# Changes to a minibinder against an SCP2 domain-containing protein

The target is an SCP2 domain-containing protein from a Deltaproteobacteria bacterium.

Target sequence: MAEALVFPSQAWCEAAARALLADEQVQLALSEFGPVTSGIVVTRGDGLPSDFCLLARLRPPADAQLEFPDDEDELEELEPDYIAWAPHSLCKELLSAALAGARPDPLRAILERKVRLRGDLERLVKHAGRHRGAGLEAIRTVPTRFHGE

Starting binder: MTEEEIEELWEELRQLSKINEKVGAELDEAEENGSPEYEGLKAKAQYVVELMMDVIKALREAQ

In silico complex, binder last:
Amino acid sequence: MAEALVFPSQAWCEAAARALLADEQVQLALSEFGPVTSGIVVTRGDGLPSDFCLLARLRPPADAQLEFPDDEDELEELEPDYIAWAPHSLCKELLSAALAGARPDPLRAILERKVRLRGDLERLVKHAGRHRGAGLEAIRTVPTRFHGE
Amino acid sequence: MTEEEIEELWEELRQLSKINEKVGAELDEAEENGSPEYEGLKAKAQYVVELMMDVIKALREAQ
Repeated sequence: MAEALVFPSQAWCEAAARALLADEQVQLALSEFGPVTSGIVVTRGDGLPSDFCLLARLRPPADAQLEFPDDEDELEELEPDYIAWAPHSLCKELLSAALAGARPDPLRAILERKVRLRGDLERLVKHAGRHRGAGLEAIRTVPTRFHGE
Repeated sequence: MTEEEIEELWEELRQLSKINEKVGAELDEAEENGSPEYEGLKAKAQYVVELMMDVIKALREAQ
């Protein structure tokens, strides 16, 4: 069964986490950042019928525990350190670019207000530049398709 | 770069972030209302983003 995994889905997120946390540069980035709990909401639209919520508990060097809250309210009740809200269309654009060999910049999307972020932006800026591009090769190994493909 | 110079960059980023929020709100309102100021606000918003990216680049290089 070498079928592509649908982004976003639990199966895709688990495969992506496995691939990313096996990458040495990602492990180093996480070790420098420290333990963190991050929430992500992929908001409905562009083929996605409802919001998709993920909570990732990340602990250095390579531990990830994923939860899939039913909605944004349940995600917020888990009190993640960060929550990012990203439209499904933007996620597809960025992920497609990464799969094609480009180096998309999610921080620019946040500054342009295309992605809403709750959390300590200064910490994110401080640590993101040291490992820019970490995980891109790993994410490209995840067989990916999108809703309606 | 000294620690004081780095802290000045962080403070500049904080100030730019506040400006970005204000300009963004104005841009949203202009878009919703079809304001003739929309294009000017859009250019201002993009300019603020470029300033923020410049400061972030300087902070990244200081590490």

All structures and shifts in binding described here are computed predictions, unchecked by experiment.

## Ile56Leu + Gln63Thr

Problem: How does the starting binder fare with Ile56Leu in helix 2 and Gln63Thr at its tail?

Solution: It ranks lower. Leu56 rests against the target's Leu107 and Val125, as isoleucine does. The shorter Thr63, however, loses glutamine's hydrogen bond to the backbone of target Lys126 and its contact with Arg130, while binder Arg60 leaves target Gly129. A looser tail may explain the drop.

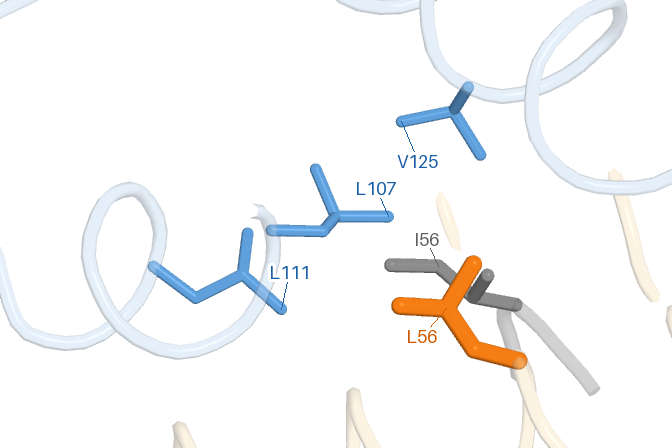
Ile56Leu beside Leu107, Leu111 and Val125, with the old side chain gray, the new one orange and target residues blue. The close-ups each come from a single predicted structure, whose polar contacts are dashed; the text counts only contacts that most of the models share.

## Gln46His + Val49Ile + Glu50Asp

Problem: What do Gln46His + Val49Ile + Glu50Asp do in helix 2?

Solution: The variant ranks far lower. His46 only grazes the target, much like glutamine. Ile49 keeps valine's contacts with target Leu111 and Glu112 and adds Arg108, with which Asp50 preserves the salt bridge. These contacts do not explain so large a fall.

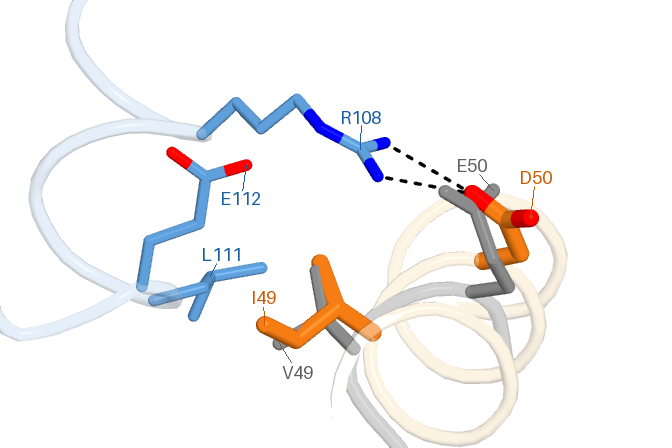
Val49Ile and Glu50Asp with target Arg108, Leu111 and Glu112.

## Asp28Pro + Met52Val

Problem: What follows from Asp28Pro in helix 1 and Met52Val in helix 2?

Solution: The pair is predicted to impair binding. Proline, which tends to disrupt helices, gives up aspartate's salt bridge to target Arg113. The binder settles differently, with the shorter Val52 meeting target Leu121 instead of Leu111. Binder Asn20 and Val49 also lose Leu111, which probably adds to the cost.

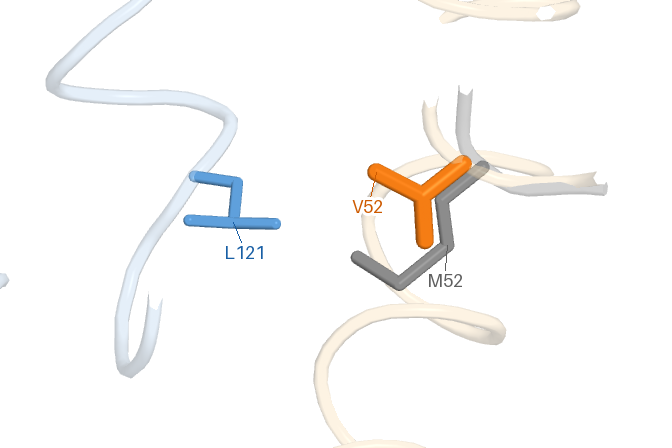
Met52Val near target Leu121, with the old binder superimposed on the new pose.

## Trp10Tyr + Met52Val + Arg60Tyr

Problem: Where do Trp10Tyr + Met52Val + Arg60Tyr, spanning both helices, leave the design?

Solution: It ranks much lower. Tyr10 lacks tryptophan's contact with target Val125. Tyr60 trades target Gly129 for Leu107 and Arg132, with a backbone hydrogen bond to the latter. But the binder moves again, pulling positions 20, 49 and 52 off target Leu111 and breaking binder Asp28's salt bridge. Both Val52 variants slip, suggesting that methionine's reach helps seat the binder.

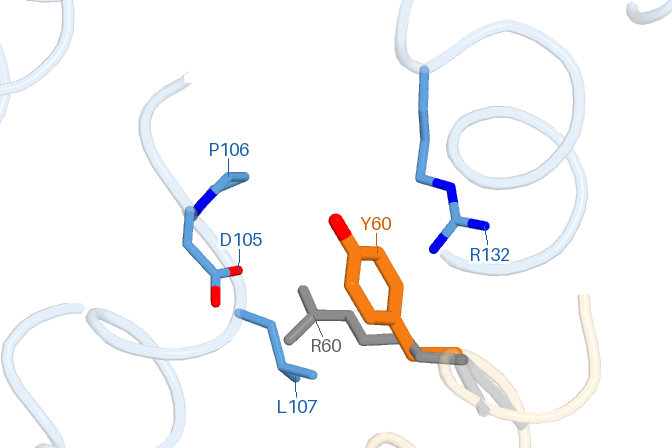
Arg60Tyr with target Asp105, Pro106, Leu107 and Arg132, the old binder overlaid on the new pose.

## Arg14Leu + Met52Phe + Gln63His

Problem: How does the binder respond to Arg14Leu + Met52Phe + Gln63His?

Solution: These changes are predicted to impair binding severely. Leu14 still touches target Glu122 but has no charge for arginine's salt bridge, and His63 drops the hydrogen bond to target Lys126. Phe52 keeps target Leu111 and adds Val125, while binder Trp10 and Ile56 both lose Val125, perhaps displaced by the rigid ring.

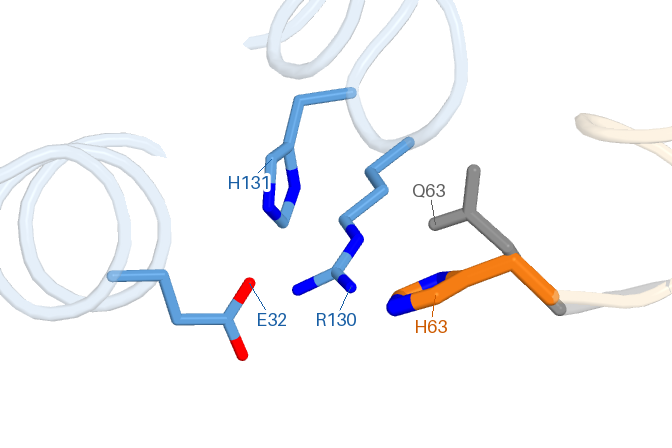
Gln63His with target Glu32, Arg130 and His131, the old binder aligned to the new pose.

## Gly24Ser + Asp28Thr + Arg60Glu

Problem: What is the effect of Gly24Ser + Asp28Thr in helix 1, together with Arg60Glu in helix 2?

Solution: The design ranks lower. Glu60 turns a potential repulsion with target Arg132 into a salt bridge. Yet target Arg113 loses both the hydrogen bond from Gly24's backbone and the salt bridge from Asp28. Those losses seem to outweigh the new charge pair.

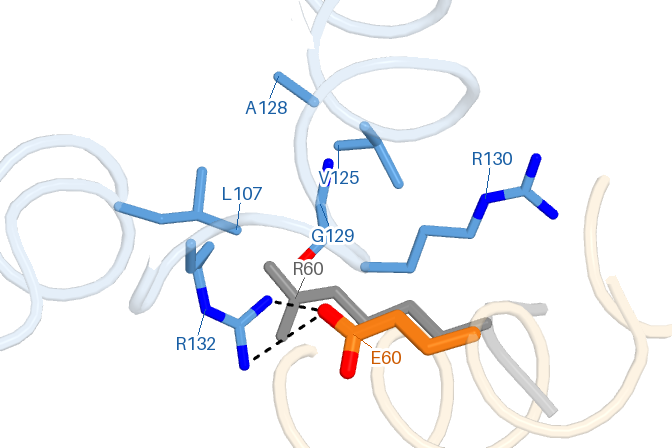
Arg60Glu among target residues including Leu107, Gly129 and Arg132.

## Gly24Ala + Glu50Leu

Problem: What happens with Gly24Ala + Glu50Leu, one in each helix?

Solution: The variant ranks far lower, and its placement is too uncertain to describe contacts. Leucine cannot form Glu50's salt bridge with target Arg108, and alanine might disturb the backbone hydrogen bond to target Arg113. Either could contribute.

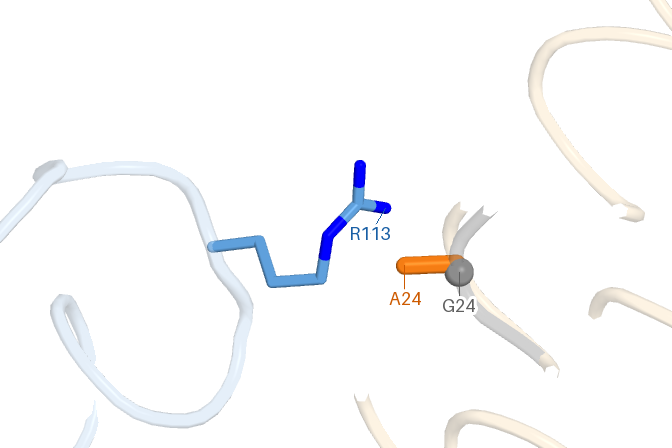
Gly24Ala near target Arg113, with the variant placed on the earlier design's pose.

## Ser17Asn + Asn20Arg + Gly24His

Problem: How do Ser17Asn + Asn20Arg + Gly24His play out along helix 1?

Solution: They are predicted to improve binding, and all are carried forward in the best design so far. Arg20 keeps asparagine's hydrogen bond to the backbone of target Leu111 and also lies against that residue. His24 hydrogen-bonds to target Arg113 and supplies packing that glycine cannot. Asn17 newly brushes target Leu121. The added coverage plausibly outweighs the loss of binder Gln63's hydrogen bond.

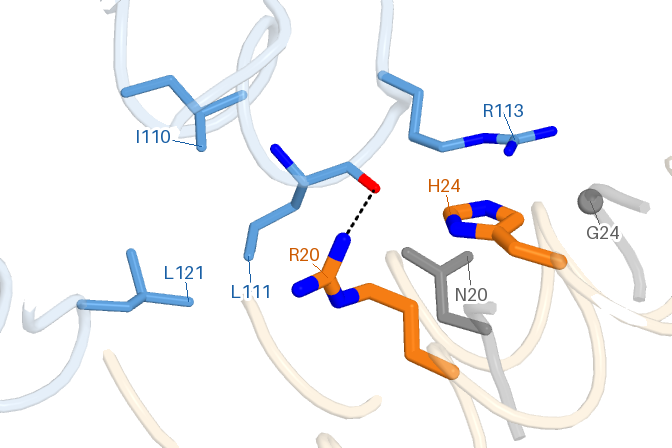
Asn20Arg and Gly24His with target Ile110, Leu111, Arg113 and Leu121.

## Trp10Phe + Leu13Phe

Problem: What comes of adding Trp10Phe + Leu13Phe, a turn apart in helix 1?

Solution: The result ranks higher and becomes the best design so far, keeping both changes. The smaller Phe10 retains target Glu122 and Lys126 but releases Val125. Phe13 covers both Val125 and Leu121, where leucine merely skims Val125. The rings appear to share this surface well, though neither is tested alone.

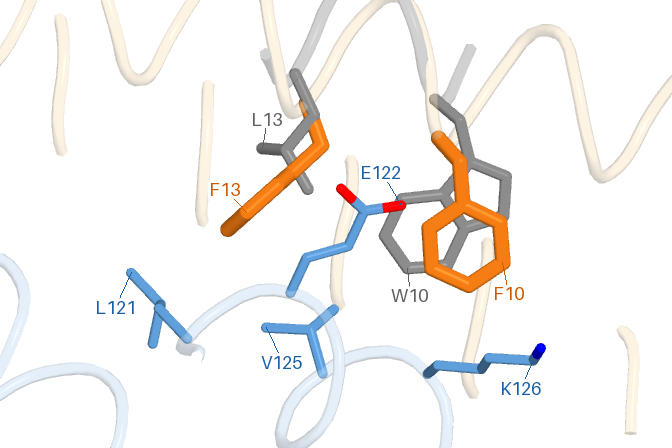
Trp10Phe and Leu13Phe with target Leu121, Glu122, Val125 and Lys126.

## Phe10Tyr + Arg20Trp + Asp28Tyr

Problem: How does helix 1 take Phe10Tyr + Arg20Trp + Asp28Tyr?

Solution: The variant ranks far below the best design so far. Trp20 preserves arginine's interactions with target Leu111 and reaches Arg113 too. However, Tyr10 loses target Glu122, binder Arg14 loses its salt bridge to that residue, and Tyr28 abandons target Arg113. Extra aromatic surface apparently cannot replace those charge pairs.

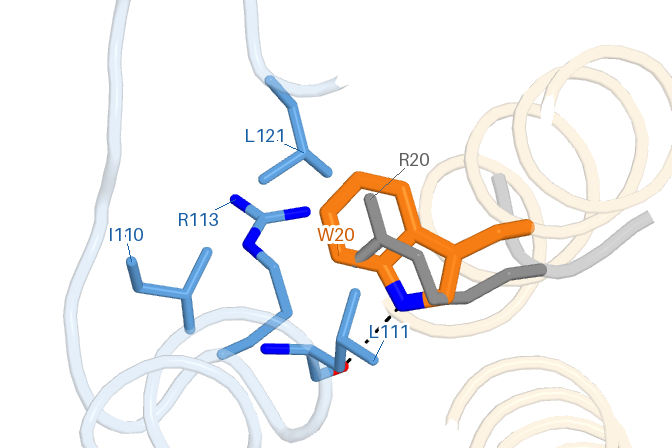
Arg20Trp with target Ile110, Leu111, Arg113 and Leu121.

## Met52Tyr + Met53Thr

Problem: What do the neighboring changes Met52Tyr + Met53Thr do to helix 2?

Solution: The design ranks much lower, with no reliable binding arrangement predicted. Both methionines cover target Leu111 in the best design so far, and Met53 also meets Arg108. A rigid tyrosine and a short, polar threonine probably fit less well than these flexible, nonpolar chains.

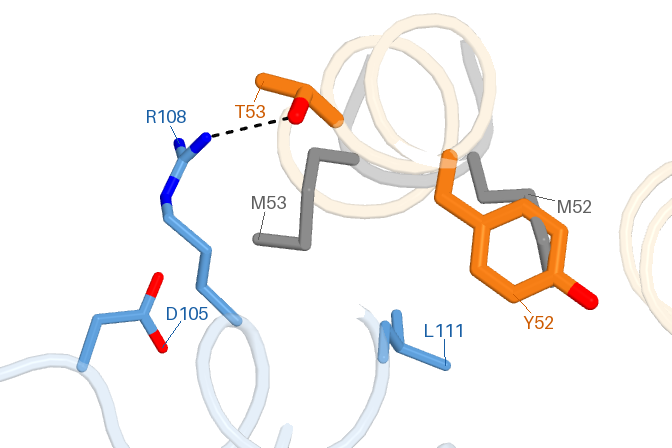
Met52Tyr and Met53Thr with target Asp105, Arg108 and Leu111.

## Leu27Val + Met53Asn + Leu59Gln

Problem: How does the design fare with Leu27Val + Met53Asn + Leu59Gln?

Solution: These changes are predicted to impair binding greatly. The leucines' faint contacts with target Arg113 and Val125 vanish, and polar Asn53 loses methionine's hold on target Arg108 and Leu111. The binder shifts, and its Arg60 loses a salt bridge to target Asp105 that is present in the best design so far. Removing Met53 is a plausible cause, though not isolated.

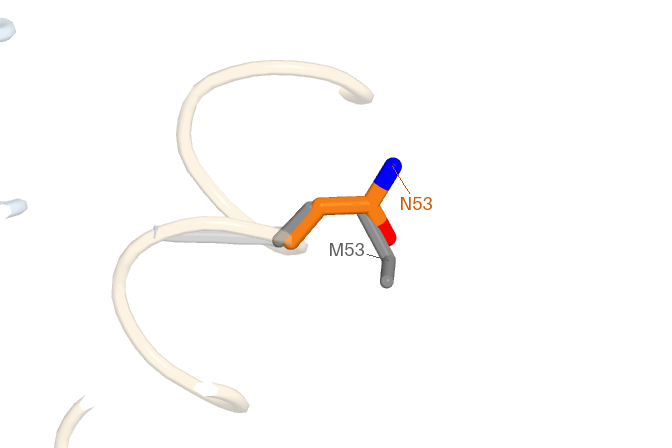
Met53Asn, with the old binder overlaid on the new pose and no target residue near enough to draw.

## Phe13Gly + Glu50Met

Problem: What results from Phe13Gly in helix 1 and Glu50Met in helix 2?

Solution: The variant ranks far lower and cannot be placed on the target with confidence. Glycine removes the ring covering target Leu121 and Val125 and may loosen the helix. Methionine removes the charge that pairs with target Arg108. Easing Glu50's possible repulsion with target Glu112 apparently does not compensate.

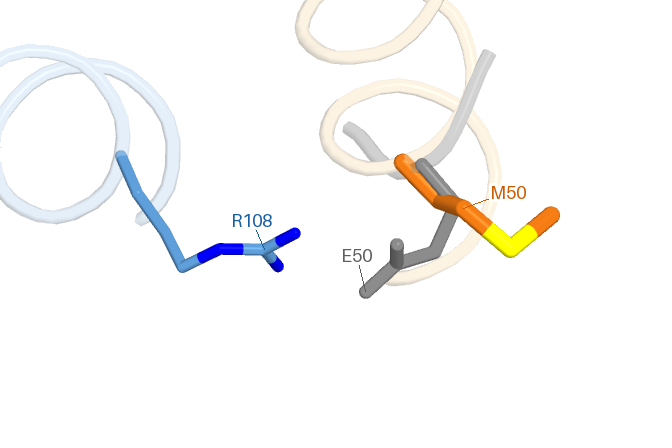
Glu50Met near target Arg108, with the variant superimposed on the earlier design's pose.

## Lys22Arg + Asp54Gly

Problem: What about Lys22Arg in helix 1 with Asp54Gly in helix 2?

Solution: The ranking is essentially unchanged, and neither change is kept. Neither position has a lasting contact with the target before or after, which likely explains the tolerance.

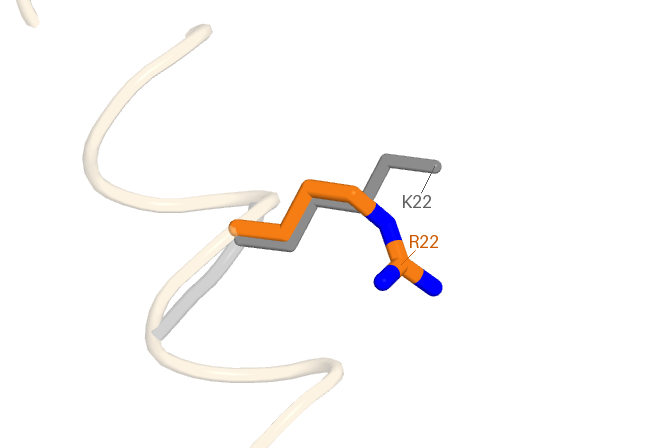
Lys22Arg, with no target residue close enough to show.

## Arg20Ile + Ile56Leu + Arg60Met

Problem: Where do Arg20Ile + Ile56Leu + Arg60Met take the design?

Solution: It ranks much lower. Ile20's side chain cannot hydrogen-bond to target Leu111, and Met60 forfeits the salt bridge to target Asp105. Leu56 again keeps isoleucine's partners. Binder His24 and Asp28 also lose their bonds to target Arg113, and binder Gln46 loses a hydrogen bond to target Glu112. This widespread loss of polar contacts probably drives the fall.

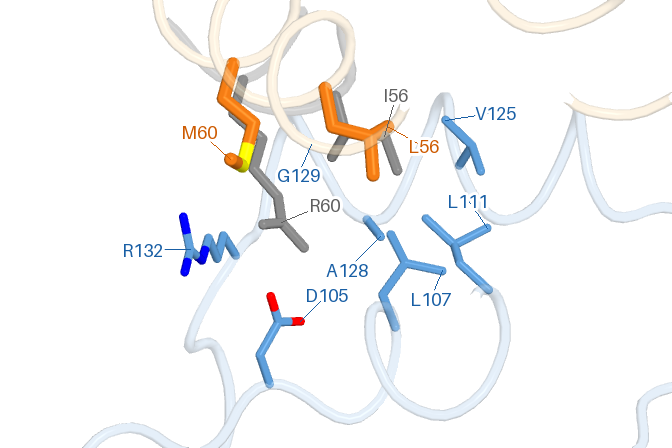
Arg60Met and Ile56Leu among target residues including Asp105, Leu107, Val125 and Arg132.

## Gln15Arg + Gly34Asn

Problem: What do Gln15Arg in helix 1 and Gly34Asn in the connecting loop do?

Solution: Predicted binding stays about level, and the pair is not carried forward. Old and new residues alike make no persistent target contact, so little effect is expected.

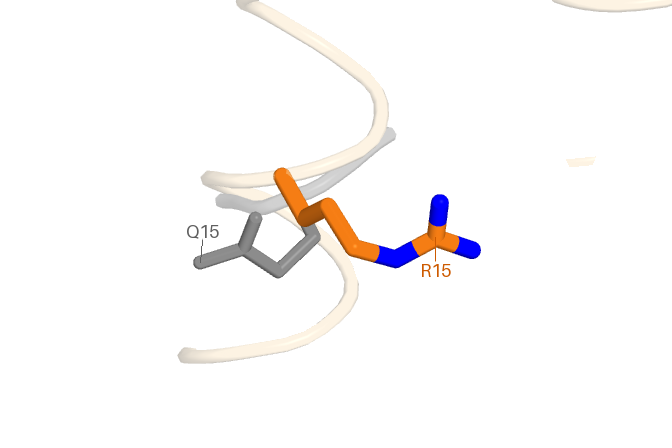
Gln15Arg, with no target residue within drawing range.

## What the target wants from a binder

The best design overall carries Trp10Phe + Leu13Phe + Ser17Asn + Asn20Arg + Gly24His. It ranks higher than the start, and its interface is predicted with confidence.

Final binder: MTEEEIEELFEEFRQLNKIREKVHAELDEAEENGSPEYEGLKAKAQYVVELMMDVIKALREAQ

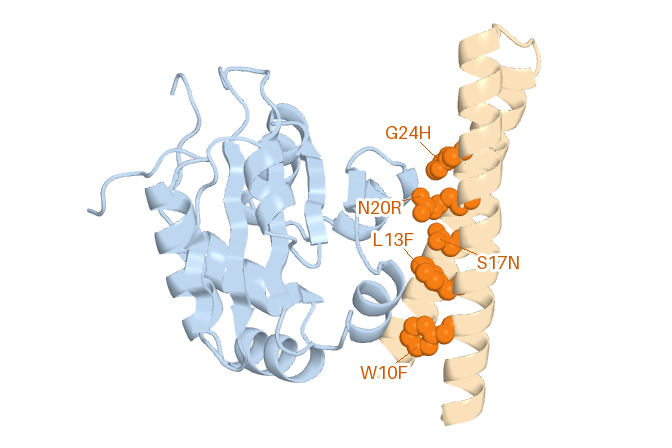
The final complex, with the target pale blue, the binder pale orange and side chains that differ from the start as orange spheres.

The predictions favor nonpolar cover for the target's Leu107, Leu111, Leu121 and Val125. The binder provides it through aromatic Phe13, flexible Met52 and Met53, and branched Val49 and Ile56, while its Phe10 lies against target Glu122 and Lys126.

Around that core they favor matched polar partners: binder Arg14 for target Glu122, Arg20 for the Leu111 backbone, His24 and Asp28 for Arg113, Gln46 for Glu112, Glu50 for Arg108, and Arg60 for Asp105. Binder positions 15, 22, 34 and 54 tolerate the substitutions tried.

The predictions disfavor removing the acids at binder positions 28 and 50, replacing Met52 with a short or aromatic residue, putting a small polar residue at 53, or swapping Arg14 or Arg20 for a hydrophobic one. Every round combines changes, so these preferences are inferred from groups rather than established residue by residue.